# Reshaping a minibinder against a bacterial DinB superfamily protein

The target, a bacterial DinB superfamily protein: MFVRYQKLNEDHIERYLRRVESIPLNRRPLWGGMDAGQMFAHLRRSLELALGDYPEPDHSIWLTRIIGRIVFTPIPWPHGKIKSPGYFFPETIEGEPERRRLLEMMQKFVRETQENPNRIIASPQFGPMNMLRWSKVLGRHFEHHLRQFGV

The starting binder, 90 residues in four helices: SSELKKKILKKLIKVLKKLKNGENAKKDLKELKKLYEEFEELDEDFDEDDDFDDEFKELAEVLKELMEDSEEYDMYSIFYYVKFLFKKQQ

The target offered a greasy helical stretch containing Trp62, Ile66, Ile67 and Ile70, followed by a proline-rich loop from Pro74 to Pro78. Nearby lay Gln125, Phe126 and a positive cluster of Arg69, Arg133 and Lys136. Every structure here was modelled, and every binding outcome was a prediction from that model, never a measurement.

Each variant was made from the best design so far, called the parent sequence. All swaps were in the binder.

## Helix 4 and the acidic loop

The first variant changed leucine 16 to glutamate, phenylalanine 79 to leucine and phenylalanine 86 to leucine. The predicted effect on binding was unfavorable. Leu79 lost the old ring's contacts with target Thr64 and Phe126, while Leu86 kept target Leu63 but lost Ile61 and Trp62. Glu16 gave up a faint touch on target Ile67, and the whole binder shifted. Thinner hydrophobic packing was a plausible cause.

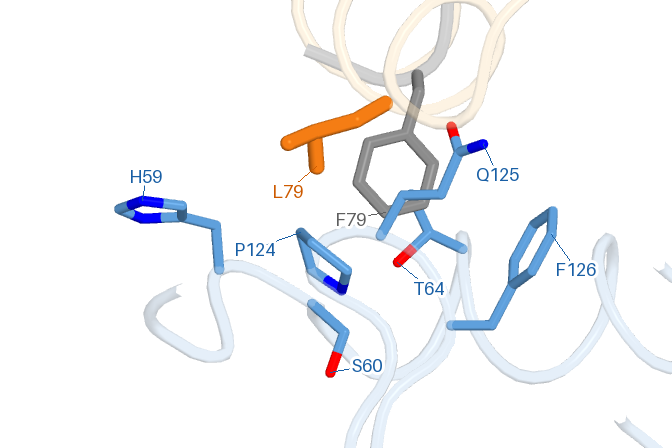
Phenylalanine 79 to leucine, with the old side chain in gray, the new in orange, and target residues including Thr64, Gln125 and Phe126 in blue. In every panel, a dashed line is a polar contact in that particular model; only those that persist from model to model count as bonds in the text.

With aspartate 45 to glutamate and glutamate 72 to threonine, the modelled interface became neither stronger nor weaker. Glu45 kept salt bridges to target Arg69 and Arg133, though not Lys136, and Thr72 lost a contact with target Ile82. Keeping the negative charge apparently sufficed.

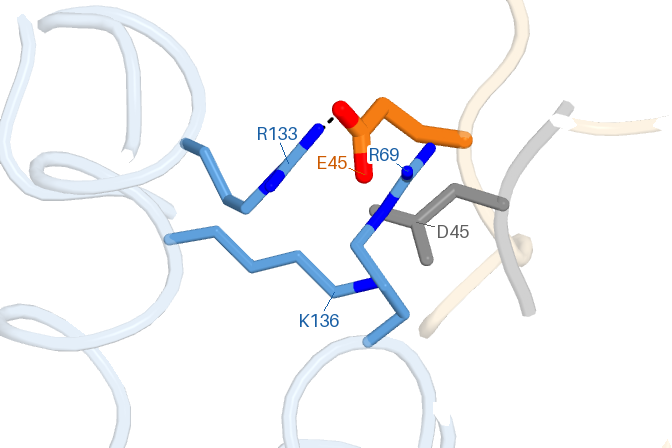
Aspartate 45 to glutamate beside target Arg69, Arg133 and Lys136.

## Helix 3 and the proline-rich loop

Alanine 60 to glycine gave a predicted equivalent binder. The alanine had rested on target Ile75 and Pro76, whereas glycine only grazed Ile75, so that methyl group seemed to contribute little.

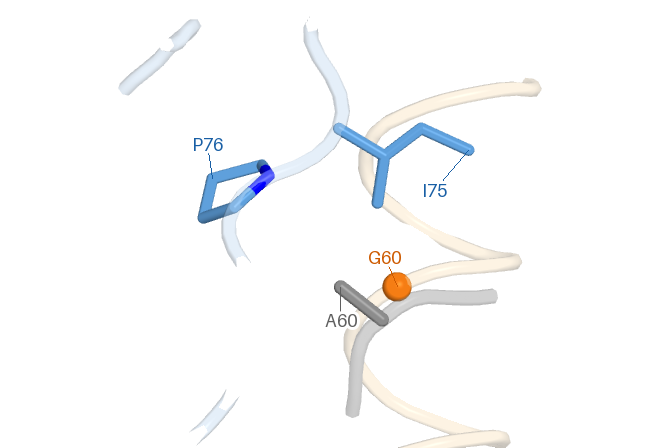
Alanine 60 to glycine near target Ile75 and Pro76.

Modelling glutamate 48 to isoleucine with leucine 59 to valine suggested essentially unchanged binding. Ile48 kept target Pro74 and added Phe2, while the shorter Val59 traded target Ile70 and Ile75 for Val71. New packing elsewhere may have offset the loss of two polar links to target Arg69.

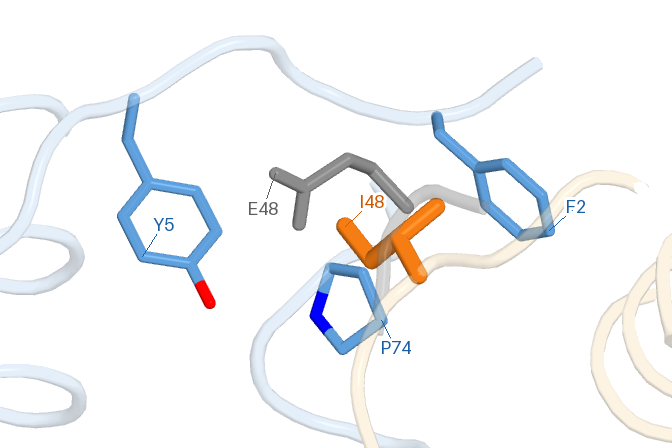
Glutamate 48 to isoleucine with target Phe2, Tyr5 and Pro74.

## The binder's loops and their neighbors

Next came aspartate 45 to methionine, tyrosine 73 to arginine and phenylalanine 79 to glutamine, whose predicted effect was unfavorable. Met45 lay against target Arg133 and Lys136 but could form no salt bridges. Arg73 lost the tyrosine's packing on target His79 and only brushed Gly80, and Gln79 lost target Phe126. Any of these losses could have been responsible.

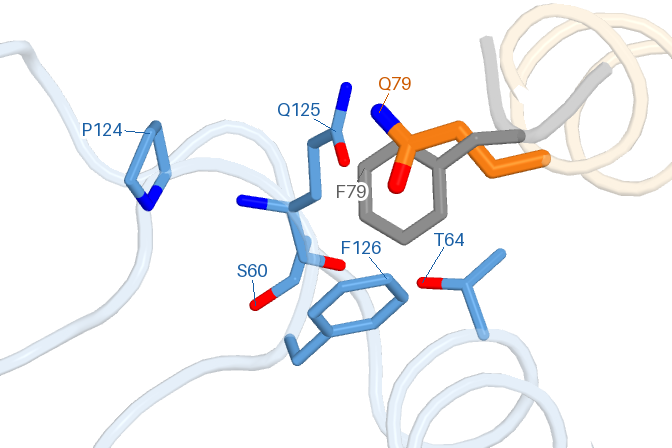
Phenylalanine 79 to glutamine near target Thr64, Gln125 and Phe126.

Under glutamate 48 to proline, the computed interface stayed about as strong. The side chain moved from target Pro74 to Tyr5, suggesting that this loop position did not need its charge.

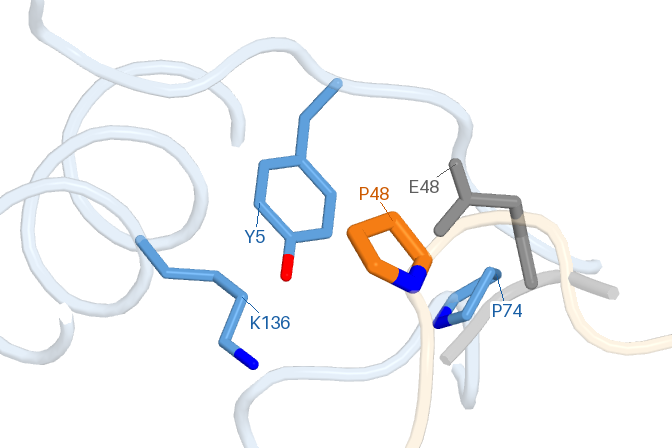
Glutamate 48 to proline with target Tyr5, Pro74 and Lys136.

Aspartate 51 to phenylalanine with tyrosine 73 to aspartate produced a predicted improvement. Asp51 had made no lasting contact, but Phe51 settled on target Ile70 and Thr73. Asp73 left target His79 and Gly80 to sit against Gly32 and hydrogen-bond to Gln148. Either the added greasy surface or the new polar link could have helped, and both swaps entered the parent sequence.

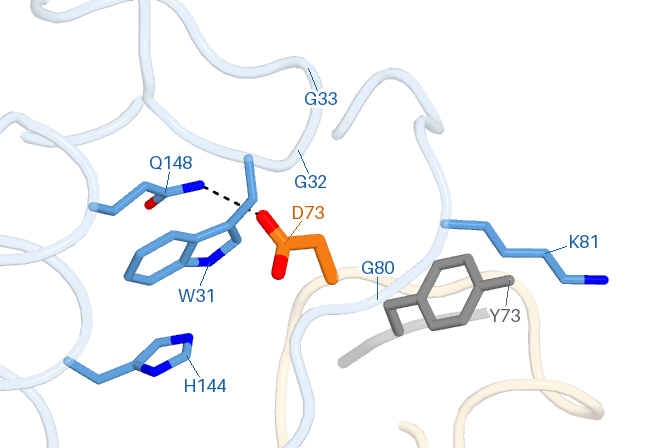
Tyrosine 73 to aspartate among target Gly32, Gly80 and Gln148.

## Around the target's positive charges

Modelling tyrosine 36 to arginine suggested far poorer binding. Both side chains lay on target Ile66, but arginine brought a positive charge close to target Arg65. Repulsion, perhaps with the loss of the flat ring, probably outweighed a new salt bridge from binder Asp43 to target Arg133.

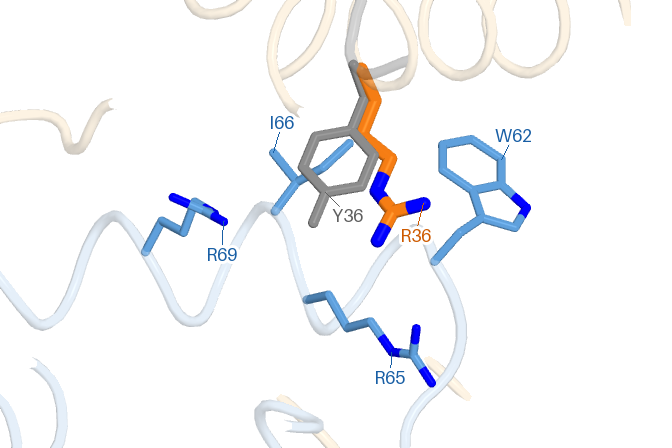
Tyrosine 36 to arginine beside target Trp62, Arg65, Ile66 and Arg69.

For aspartate 45 to tyrosine with tyrosine 76 to histidine, the predicted effect was unfavorable. Tyr45 exchanged a salt bridge to target Arg133 for packing on Lys136. His76 hydrogen-bonded to target Gln125 but lost the tyrosine's packing on Phe126 and His141. Binder Phe51 also lost its contacts, so the missing charge was only one suspect.

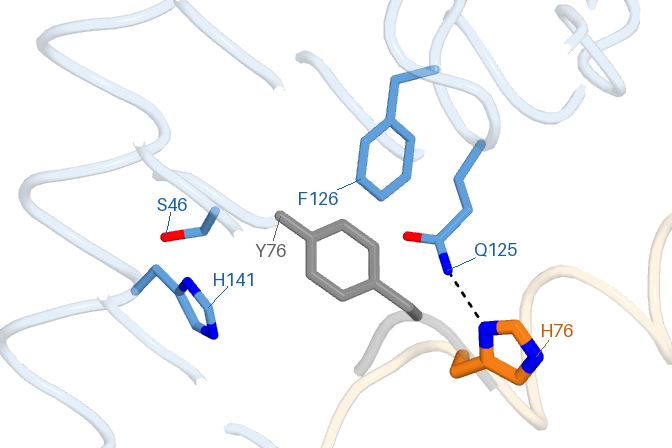
Tyrosine 76 to histidine near target Gln125, Phe126 and His141.

With aspartate 45 to phenylalanine and alanine 60 to lysine, the modelled interface became much weaker. Phe45 lay against target Arg69, Arg133 and Lys136 without balancing their charge, and Lys60 pressed on target Pro76, which alanine had only skimmed. Removing an acid and adding a base likely suited this positive surface poorly.

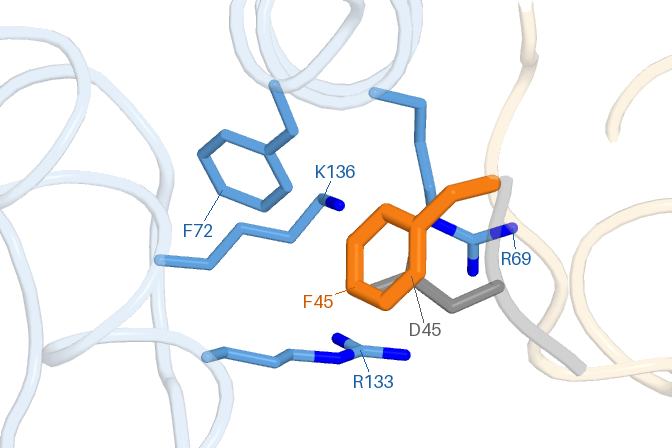
Aspartate 45 to phenylalanine with target Arg69, Phe72, Arg133 and Lys136.

## Helices 3 and 4 across the site

Aspartate 53 to methionine with alanine 60 to tryptophan gave a binder predicted to be severely impaired. Neither residue at 53 held a steady contact, and Trp60 managed only a faint touch on target Val71. Binder Phe51 lost target Ile70, and binder Tyr76 lost target His141. The bulky ring may have disturbed the fit, though the contacts did not explain so large a drop.

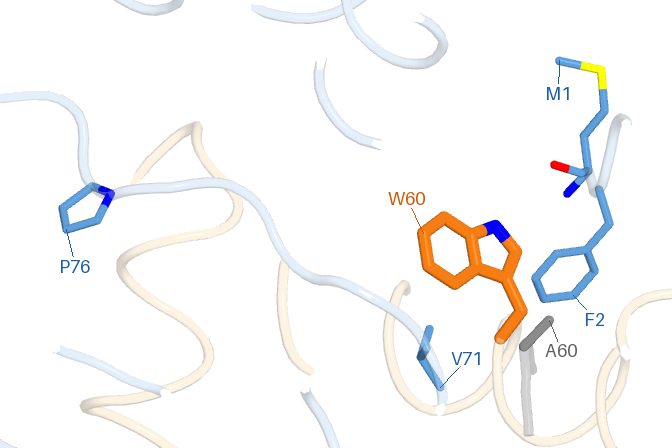
Alanine 60 to tryptophan near target Phe2, Val71 and Pro76.

Modelling aspartate 45 to glutamate, glutamate 48 to proline and phenylalanine 79 to valine together suggested better binding. Glu45 reached target Arg69, Arg133 and Lys136, where this parent's aspartate reached only Arg133. Pro48 kept target Pro74 but gave up a salt bridge to Arg4. Val79 touched much less than phenylalanine had, yet held target Thr64 and Phe126.

The swaps at 45 and 48 had each appeared in neutral variants of an earlier parent, but that did not isolate valine's role here. All three were carried forward.

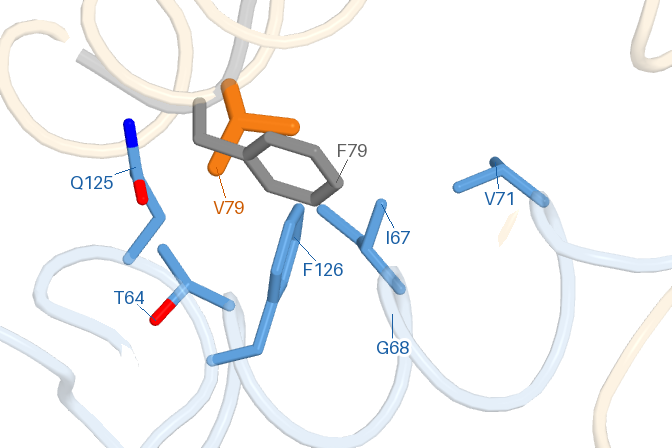
Phenylalanine 79 to valine among target Thr64, Ile67, Val71 and Phe126.

The following variant changed leucine 16 to phenylalanine, tyrosine 80 to phenylalanine and lysine 83 to leucine, and its predicted effect was unfavorable. Phe16 sat more firmly on target Ile67, while position 80 still only grazed target Gln125. Leu83 kept target Ile61 but lost Thr64 and the lysine's hydrogen bond to the His59 backbone. That bond, which leucine's side chain cannot make, was a plausible cost.

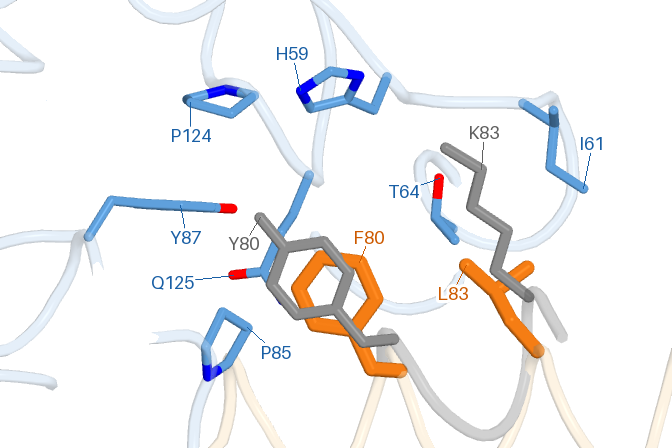
Lysine 83 to leucine and tyrosine 80 to phenylalanine near target His59, Ile61, Thr64 and Gln125.

Under tyrosine 76 to glutamine, the computed interface became stronger. The tyrosine had lain on target Phe72, Phe126 and His141, whereas glutamine hardly reached Gln125. Binder Val79 gained contact with target Gln125, so removing the ring may have let the helix settle, but the contacts offered no firm explanation. Gln76 joined the parent sequence.

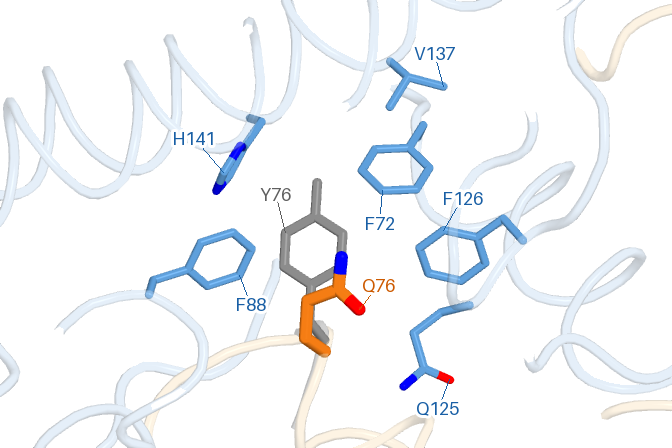
Tyrosine 76 to glutamine with target Phe72, Gln125, Phe126 and His141.

Lysine 64 to methionine gave a predicted weaker binder. Lysine had rested on target Pro78, presumably through its hydrocarbon stem, and methionine made only glancing contact. A greasier side chain did not guarantee closer packing.

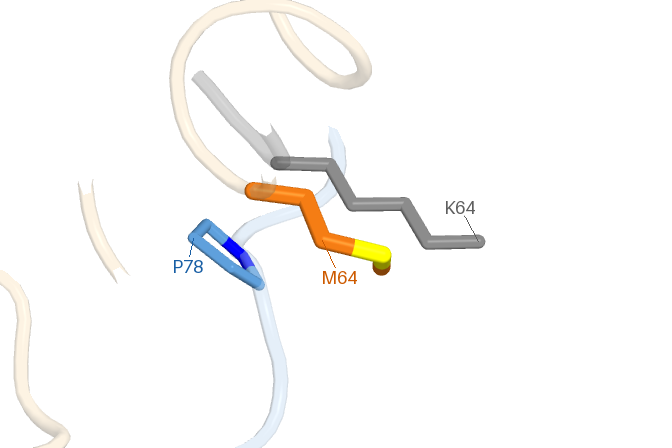
Lysine 64 to methionine beside target Pro78.

Modelling isoleucine 8 to tryptophan, glutamate 71 to isoleucine and methionine 75 to phenylalanine suggested far poorer binding. Trp8 spread from target Ile66 onto Arg69 and Ile70, and Ile71 brushed target Lys83 and Pro85. Phe75 kept target Trp77 and traded Val71 for Ile67 and Pro78. Meanwhile binder Leu12, Tyr36 and Phe39 lost contacts with the target's greasy helix, hinting that the large rings displaced existing packing.

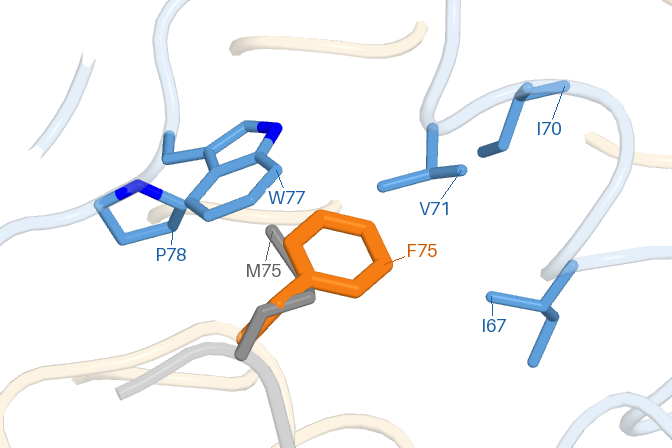
Methionine 75 to phenylalanine among target Ile67, Val71, Trp77 and Pro78.

## The whole interface

The best design was the variant that introduced Gln76, which also carried Glu45, Pro48, Phe51, Asp73 and Val79. It was predicted to bind far better than the start, with a confidently modelled interface.

Its sequence: SSELKKKILKKLIKVLKKLKNGENAKKDLKELKKLYEEFEELDEEFDPDDFFDDEFKELAEVLKELMEDSEEDDMQSIVYYVKFLFKKQQ

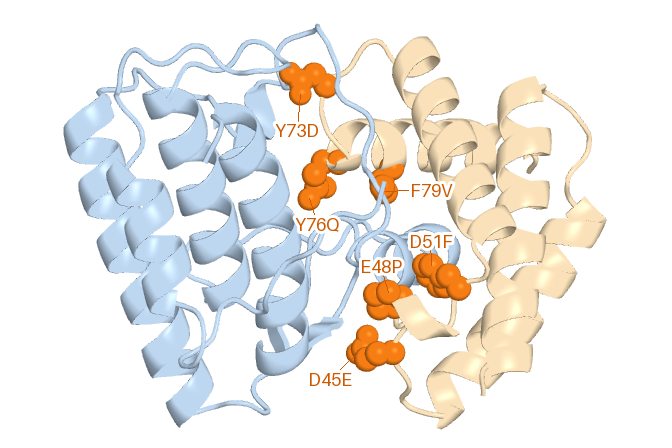
The final complex, with the target in pale blue, the binder in pale orange and side chains that differ from the start as orange spheres.

The predictions favored a broad hydrophobic cover for the target's helix from Trp62 to Ile70, supplied by binder Ile8, Leu9, Leu12, Leu29, Leu32, Tyr36, Phe39, Phe46, Val82 and Phe86. Binder Phe56, Leu59, Leu63, Lys64, Met67 and Met75 lined the proline-rich loop. Many of these were never varied, so their importance was inferred from contacts alone.

At the target's positive cluster, the models favored acids: binder Glu40 against Arg69, and Glu45 against Arg69, Arg133 and Lys136. They also favored a small residue at binder position 60, a compact hydrophobic valine at 79, glutamine over tyrosine at 76, and lysine at 83 to reach the target's backbone. Binder Phe51 and Asp73 were favored as a pair, although their new contacts did not persist in the final model.

The predictions argued most directly against arginine at binder position 36, near target Arg65, and methionine at 64. With less certainty, since the swaps came in groups, they disfavored removing the acid at 45, placing a long or bulky side chain at 60, and adding large rings at 8 and 75.